Fitting a nanobody to a charged and oily protein surface

How can a binder cover oily side chains when charged ones lie right beside them? Burying a hydrophobic surface is favorable, but stripping water from a charge is costly unless a suitable partner takes its place. The target here, a PD-(D/E)XK endonuclease-like domain-containing protein, poses this problem at a site where glutamates mingle with aromatic and aliphatic residues.

Target sequence: MYIPPIVNKYTYVGYNRIEGGPQGRLYSTPSGNLPSVTTILSATSDNEGLKKWREAIGEEKANAITLEATTVGTFMHENLERRLVGDPDHHGGMPIRVLARSMADCIQENAWPKINEVWGQEVPLFYEGLWAGTTDLVGIHDGIPSIMDYKNSRKPKTWEYIENYRLQLAAYAIAHNAMFGTEIDRGVIFICVRKDPQNLQYQEFVIEGTDFEEAKQMWIERVEQFYAQRGDM

Starting nanobody (VHH) sequence: QWQLVESGGGLVQAGGSLRLSCTASGFTFSSVEMGWYRQTAGNEREWVAFILRSGNTVYADSVKGRFTISRDNAKNTVYLQMNSLKPEDTAVYYCATIDVSSGSWKRYWGQGTPVTVSS

Structure prediction before any mutation:
Amino acid sequence: MYIPPIVNKYTYVGYNRIEGGPQGRLYSTPSGNLPSVTTILSATSDNEGLKKWREAIGEEKANAITLEATTVGTFMHENLERRLVGDPDHHGGMPIRVLARSMADCIQENAWPKINEVWGQEVPLFYEGLWAGTTDLVGIHDGIPSIMDYKNSRKPKTWEYIENYRLQLAAYAIAHNAMFGTEIDRGVIFICVRKDPQNLQYQEFVIEGTDFEEAKQMWIERVEQFYAQRGDM
Amino acid sequence: QWQLVESGGGLVQAGGSLRLSCTASGFTFSSVEMGWYRQTAGNEREWVAFILRSGNTVYADSVKGRFTISRDNAKNTVYLQMNSLKPEDTAVYYCATIDVSSGSWKRYWGQGTPVTVSS
Repeated sequence: MYIPPIVNKYTYVGYNRIEGGPQGRLYSTPSGNLPSVTTILSATSDNEGLKKWREAIGEEKANAITLEATTVGTFMHENLERRLVGDPDHHGGMPIRVLARSMADCIQENAWPKINEVWGQEVPLFYEGLWAGTTDLVGIHDGIPSIMDYKNSRKPKTWEYIENYRLQLAAYAIAHNAMFGTEIDRGVIFICVRKDPQNLQYQEFVIEGTDFEEAKQMWIERVEQFYAQRGDM
Repeated sequence: QWQLVESGGGLVQAGGSLRLSCTASGFTFSSVEMGWYRQTAGNEREWVAFILRSGNTVYADSVKGRFTISRDNAKNTVYLQMNSLKPEDTAVYYCATIDVSSGSWKRYWGQGTPVTVSS
């Protein structure tokens, strides 16, 4: 299967994540501790549907489903990261690891052929004073500089249900452009849909043009909401 | 057409105070994010504080509790009140805006105002 080449166009310096603090996930950056993009999105989203879902099925079952999604997602990401550098993970017979390798196959088969080059993976990014985060890939997709992220989902997504993903990509692009002087105005979401683990499906969303400009504007409104709710940093 | 002009810098003893001002023209002041940065010789500019359109403020850890950013939209002015100054606060201080309306999220800079804190 095709593996996009790594081109070391920029130097990406890692930052330490700080989990579970009073302000949620933080990143230790040169300018101080910053909230993550996902923390900002979670704090400014309507969570009533999630709350009702958890109440309906019970906390034990909800936690198990969440843990499964998080675990298989982590394994899928690790598989793809290792494949990109020529060190594929062949571990183990456990069903969740077998599923994660199959999900990585799905992404590699469907998404990677359009990736012309990778500038970095697991790229730490921040916008001074406001937010930080880590994007899965930065590089050239379909001939165009892009921020790219892998997702897994139990069900197919619609444009409405990927709003937070669109804002997340916008936040990463804004940060990369500020840090490195780039002009990234495009994001791509690669989704492995695992509704049927024996028959994985792939969805791709390209966010560009007026859609990407809208995502950038919506992102600033979420940042404003977040700091208004928190009052102080 | 737009401009940012800083003032209020100077020489001050450690433990002292200064108030910086930045007057803006050429854009709708109430619709932009404003901030302060500082730069020492041979180093990149370092973020100090932001004040958002809503009036909410964010500070770098190194200045929390000592510096206060504020804005007066009627005067198109952002302020930085600097208290309990330390020698490591010595820098050229720059006012900045973030132009989100252009879609670029570029920061626009003033000329800077120097601050020297002697021990």

Residues are numbered sequentially along each chain, without an antibody numbering scheme. Every structure and every effect on binding described here is computed rather than measured.

At the start, the binder's CDR2 loop lies against a target helix bearing Glu224 and Tyr227. Its CDR3 loop reaches Lys216 and Ile220 on that helix, along with the target's Tyr127 and Glu128. Each design is made from the baseline, meaning the best design so far, and the starting sequence is the first baseline.

Does serine in place of the binder's Arg53 help or harm binding?

Prediction: It harms binding. In the baseline, this CDR2 arginine forms a salt bridge with the target's Glu224 and also hydrogen bonds to it through the backbone. Serine is short and neutral, so loss of the charge pairing is a likely cause. The variant has no reliable modelled position on the target, which leaves its own contacts unknown.

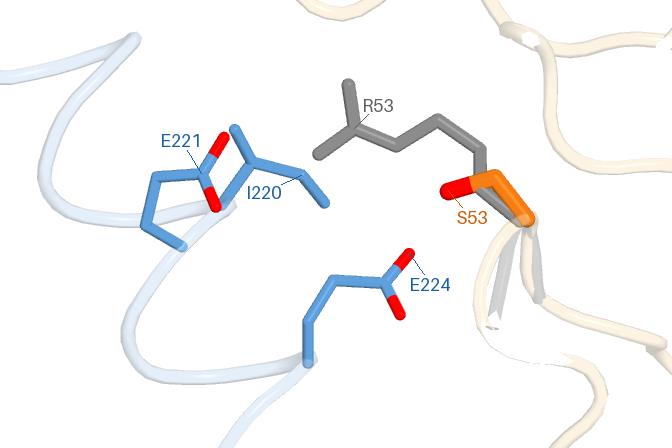
Serine in place of Arg53, overlaid on the baseline pose, with the old side chain gray, the new one orange, and the target's Ile220, Glu221 and Glu224 blue. Throughout, dashed lines are the polar contacts of just the one model drawn; a bond that most other predictions lack is treated as absent in the text.

Is a design with tyrosine in place of both Trp105 and Arg107 of the binder a downgrade?

Prediction: Yes, it is a downgrade. Both residues belong to CDR3. Trp105 nestles against the target's Tyr127, Trp131, Ile174, Lys216 and Ile220, while Arg107 pairs with its Glu128. Tyrosine offers a smaller ring at one position and no charge at the other. Either could matter, but the mutations come together and the resulting complex is uncertain.

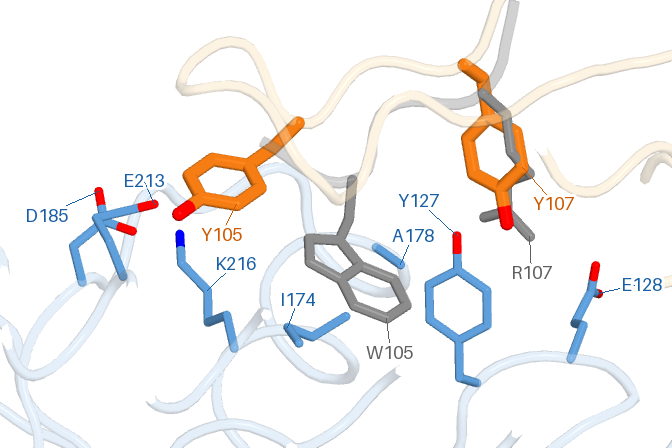
Tyrosines in place of Trp105 and Arg107, overlaid on the baseline pose near the target's Tyr127, Glu128, Ile174 and Lys216.

How does a binder with methionine in place of Arg107 compare with the baseline in affinity?

Prediction: It falls short. Methionine is long and flexible like arginine, but it cannot form the salt bridge to the target's Glu128. No dependable binding arrangement emerges. Since Trp105 is untouched this time, the result suggests that the charge at position 107 matters on its own.

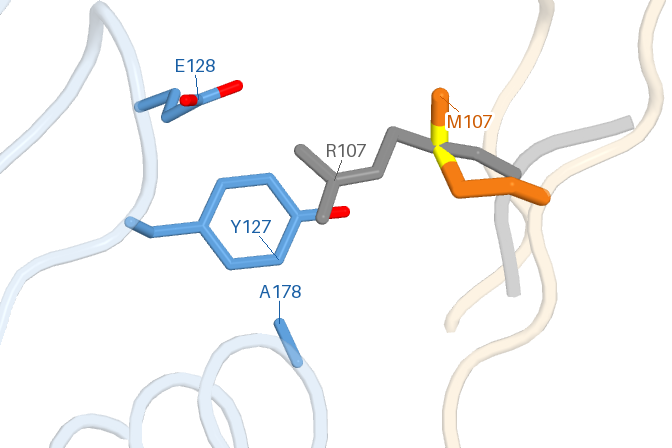
Methionine in place of Arg107, set on the baseline pose beside the target's Tyr127, Glu128 and Ala178.

Is the binder likely to gain or lose affinity with isoleucine in place of Val58?

Prediction: It is likely to lose affinity. Val58, in CDR2, rests against the target's Tyr227 and Met233. Isoleucine is only a little larger and similarly hydrophobic, yet the variant cannot be placed with confidence. Space may be tight, though the contacts do not really explain the loss.

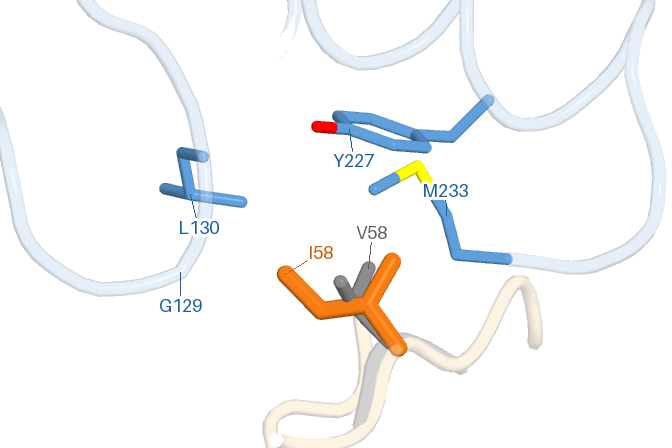
Isoleucine in place of Val58, overlaid on the baseline pose with the target's Gly129, Leu130, Tyr227 and Met233.

Can a binder with tryptophan in place of Arg53 out-bind the baseline?

Prediction: No, it binds less well. Tryptophan supplies the bulk that serine lacks, but it has no positive charge for the target's Glu224, and its contacts remain unresolved. Size alone appears to be no substitute for the salt bridge.

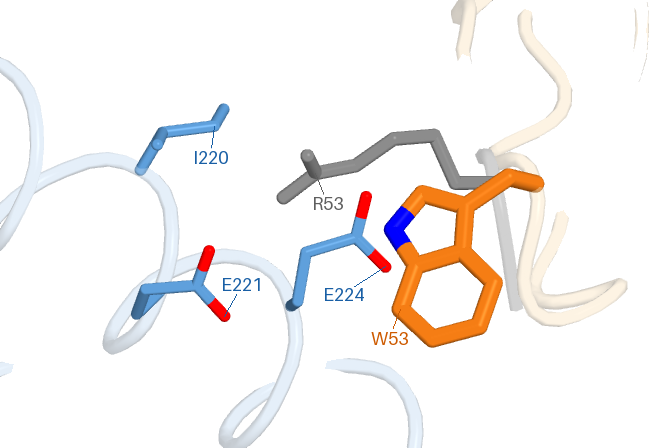
Tryptophan in place of Arg53, set on the baseline pose near the target's Ile220, Glu221 and Glu224.

Is binding impaired by phenylalanine in place of Ile98 together with lysine in place of Gly103, both in the binder's CDR3?

Prediction: Yes, it is impaired. In the baseline, Ile98 leans on the target's Tyr127, and the backbone of Gly103 hydrogen bonds to its Lys216. A rigid ring might crowd the tyrosine, and a new lysine might repel Lys216. No trustworthy structure supports either idea, and the two effects cannot be separated.

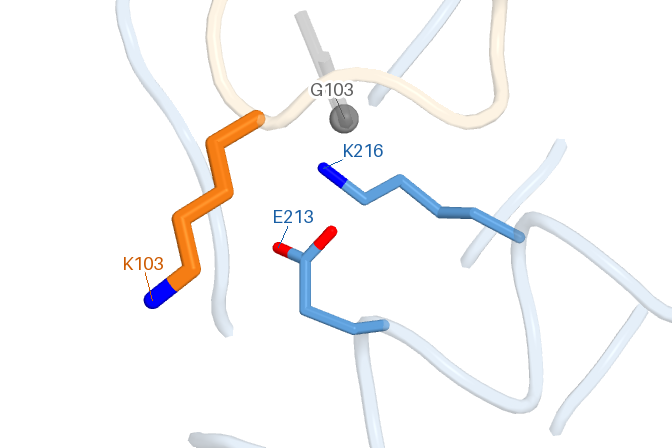
Lysine in place of Gly103, overlaid on the baseline pose beside the target's Glu213 and Lys216.

Does it help or harm the binder to have tyrosine in place of Arg53 and glutamate in place of Gly103?

Prediction: It harms binding. Tyrosine gives up the salt bridge to the target's Glu224, while glutamate adds a side chain where the binder's backbone meets the target's Lys216. Both make the binder more negative, which may suit this acidic site poorly. How the variant sits is unclear, and neither mutation can take sole blame.

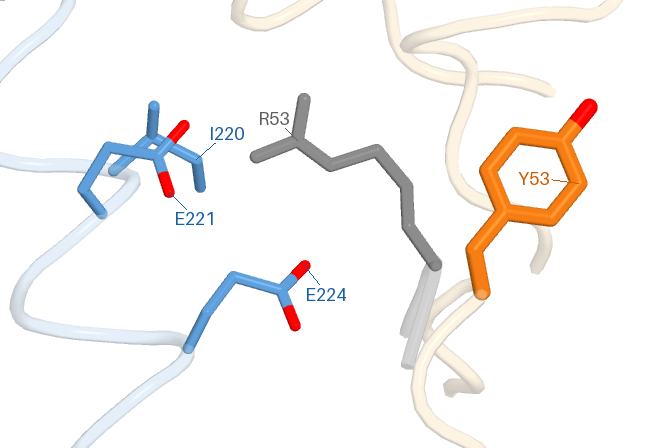
Tyrosine in place of Arg53, laid onto the baseline pose with the target's Ile220, Glu221 and Glu224.

Should proline in place of the binder's Arg53 be considered a downgrade?

Prediction: Yes, it ranks below the baseline. Proline has neither a positive charge nor a backbone NH, so it probably forfeits both kinds of interaction with the target's Glu224. It may also bend CDR2, although the modelled complex is too uncertain to show this.

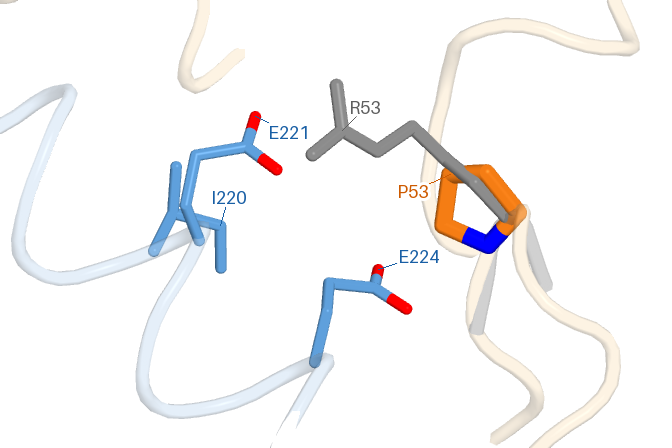
Proline in place of Arg53, overlaid on the baseline pose near the target's Ile220, Glu221 and Glu224.

With serine in place of Arg53 and arginine in place of Ile98, how does the binder's affinity compare with the baseline's?

Prediction: It is lower. The overall charge is unchanged, but the partner for the target's Glu224 is gone, and a charged group replaces the oily one against its Tyr127. No convincing fit is found. Where a charge sits seems to matter, though the serine alone could account for the setback.

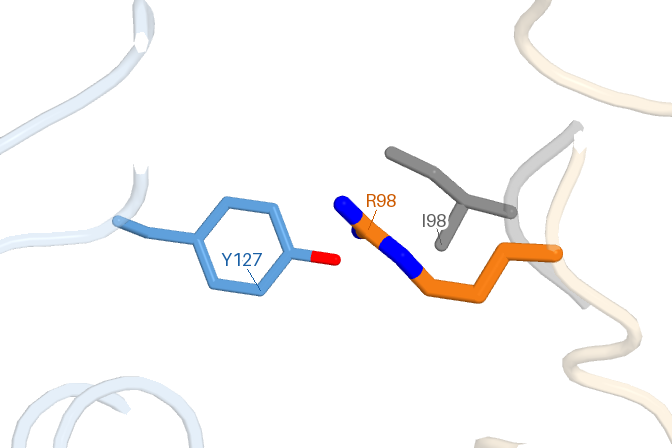
Arginine in place of Ile98, set on the baseline pose beside the target's Tyr127.

Would the binder gain or lose affinity with just glutamate in place of Gly103?

Prediction: It would probably lose affinity. Glutamate could in principle pair with the target's Lys216, which the glycine backbone already reaches, but the variant settles into no clear position. Glycine allows close approaches and unusual backbone angles, and this part of CDR3 may need that freedom. That reading also fits the design with lysine here.

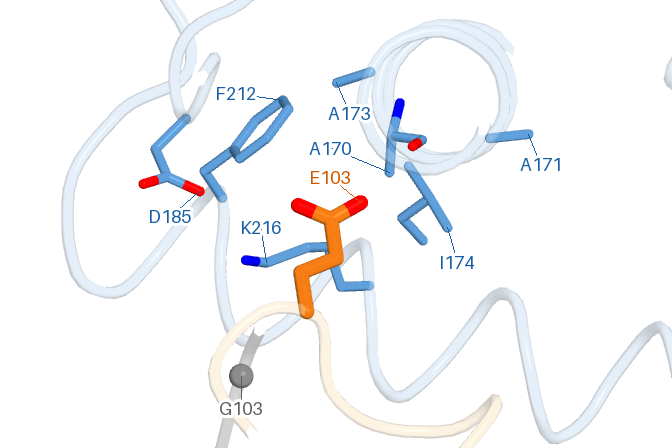
Glutamate in place of Gly103, overlaid on the baseline pose among target residues including Ile174, Asp185, Phe212 and Lys216.

Can tyrosine in place of Ile98 make the binder hold more tightly than the baseline?

Prediction: No, it falls short. Isoleucine lies against the target's Tyr127, and there is no reliable sign that a new ring would stack there. Designs with phenylalanine, arginine and tyrosine at this position all fare worse, hinting that larger residues fit poorly, though only tyrosine is tested alone.

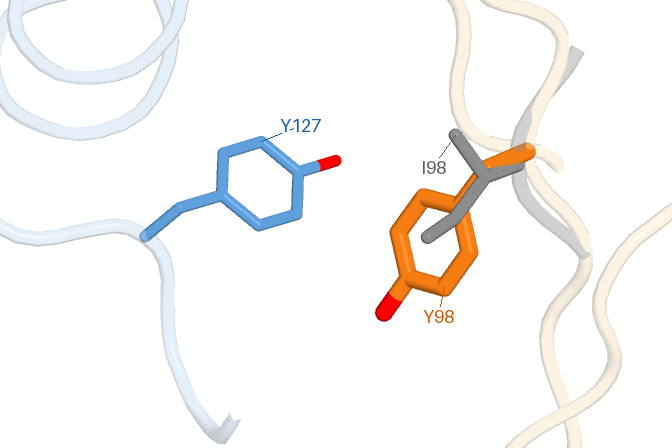
Tyrosine in place of Ile98, laid onto the baseline pose next to the target's Tyr127.

Is binding impaired by phenylalanine in place of the binder's Glu33?

Prediction: Not at all; it is greatly enhanced. Glu33, in CDR1, holds a negative charge close to the target's Glu224. Phenylalanine instead packs against that glutamate and the target's Leu130, and the binder's Arg53 gains a packing contact with Glu224 too. Relief of charge repulsion and better hydrophobic coverage plausibly both contribute. This design becomes the baseline.

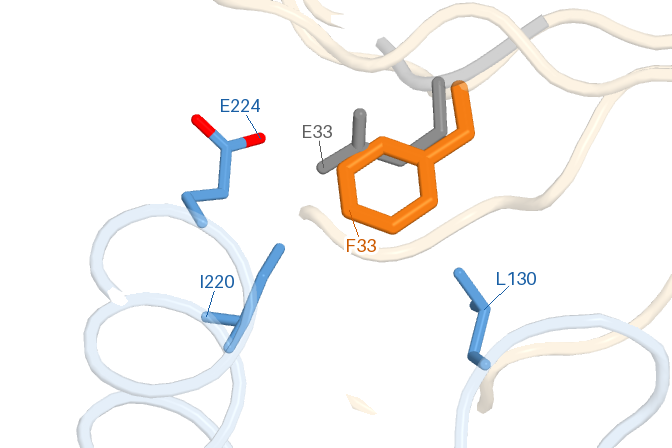
Phenylalanine in place of Glu33, with the target's Leu130, Ile220 and Glu224.

Do isoleucine in place of Phe33 and glycine in place of Asn56 together help or harm the binder?

Prediction: They help binding. Ile33 only grazes the target's Leu130, Ile220 and Glu224, a lighter touch than phenylalanine makes. In CDR2, Asn56 rests on the target's Ala228, whereas Gly56 merely brushes Tyr227 and Ala228. The gains appear nearby: the binder's Leu52 now reaches the target's Val223, and Ser54 adds a backbone hydrogen bond to Glu224. Smaller side chains may let CDR2 seat itself better, but neither mutation can be credited alone. Both are carried into the new baseline.

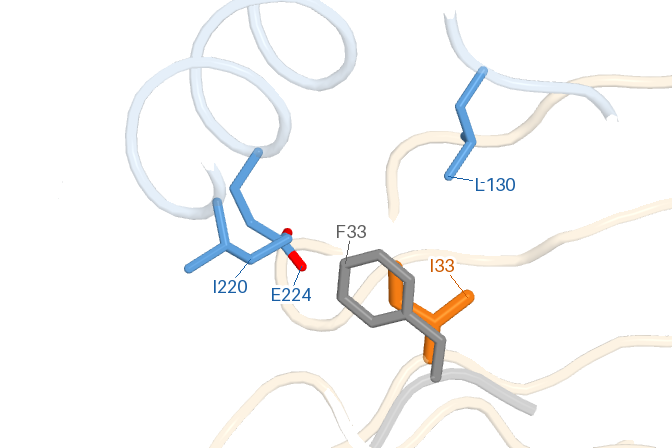
Isoleucine in place of Phe33, with the target's Leu130, Ile220 and Glu224.

Is histidine in place of the binder's Leu52 a downgrade from this baseline?

Prediction: Yes, a large one. Leu52 fits against Val223, Glu224 and Tyr227 on the target helix. Histidine is flatter and more polar, so it probably matches this largely hydrophobic patch poorly. With it, the binder has no well-defined placement.

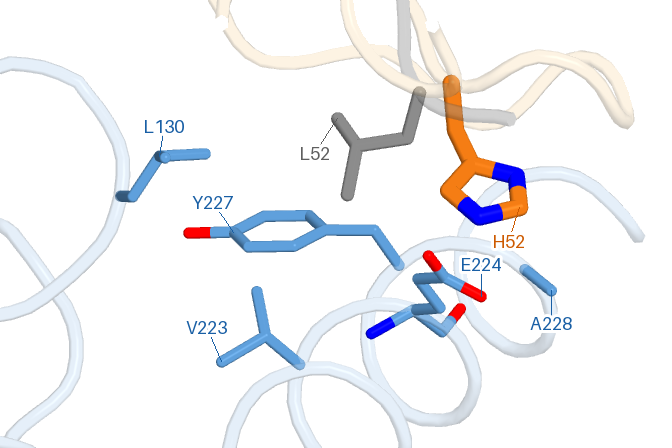
Histidine in place of Leu52, near the target's Leu130, Val223, Glu224, Tyr227 and Ala228.

How does the binder's affinity compare when serine in place of Arg53 and arginine in place of Ile98 are tried on the current baseline?

Prediction: It falls far short. In this baseline, Arg53 forms salt bridges with the target's Glu221 and Glu224, besides its packing and backbone bond to Glu224, and Ile98 still meets the target's Tyr127. The variant's contacts again cannot be established. The improvements elsewhere apparently do not make up for replacing this pair.

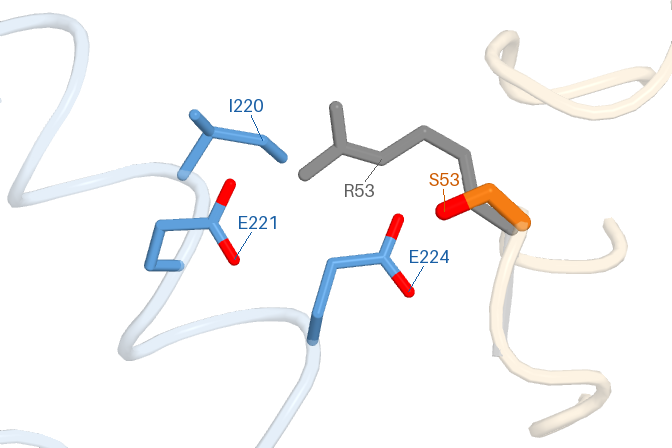
Serine in place of Arg53, overlaid on the baseline pose with the target's Ile220, Glu221 and Glu224.

Is affinity likely to rise or fall with proline in place of the binder's Ser104?

Prediction: It is likely to fall sharply. Neither residue keeps a consistent contact with the target, so contacts do not explain the result. Position 104 lies between Gly103 and Trp105 in CDR3, and proline's constrained backbone may disturb how those neighbors are presented.

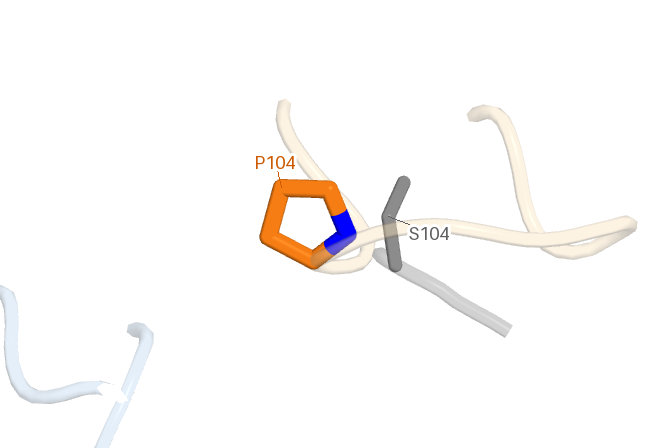
Proline in place of Ser104, with no target residue close enough to be drawn.

The best design overall has isoleucine in place of Glu33 and glycine in place of Asn56. It is predicted to bind far better than the starting nanobody, and its interface is modelled with confidence.

Final sequence: QWQLVESGGGLVQAGGSLRLSCTASGFTFSSVIMGWYRQTAGNEREWVAFILRSGGTVYADSVKGRFTISRDNAKNTVYLQMNSLKPEDTAVYYCATIDVSSGSWKRYWGQGTPVTVSS

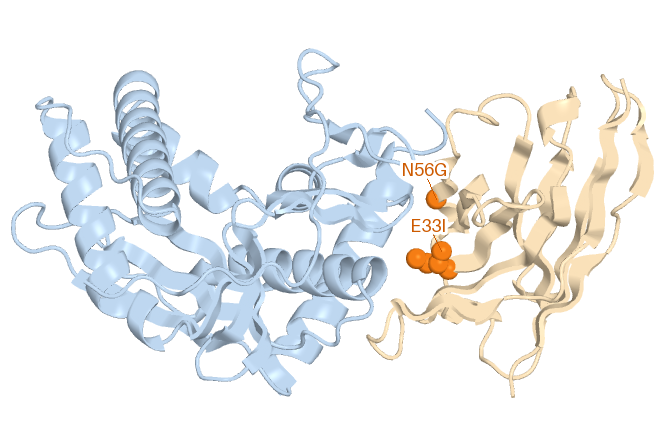
The final complex, with the target pale blue, the binder pale orange, and the changes at binder positions 33 and 56 as orange spheres.

What does this target want from a binder? Along its acidic helix, the predictions favor arginine at binder position 53 to pair with the target's Glu221 and Glu224, serine at 54 to hydrogen bond with Glu224, and an uncharged, hydrophobic residue at 33. They favor leucine at 52 and valine at 58 against the target's Tyr227, with glycine at 56, at least alongside Ile33.

In CDR3, they favor isoleucine at 98 against the target's Tyr127, tryptophan at 105 across its Tyr127, Trp131, Ile174 and Ile220, and arginine at 107 for its Glu128. The binder's framework residues Tyr37 and Trp47 also meet Glu128, and Phe50 covers the target's Leu130, though these positions are untested. The predictions argue against a negative charge at binder position 33, losing the positive charge at 53 or 107, a polar ring at 52, extra bulk at 58, 98 or 103, and proline at 104.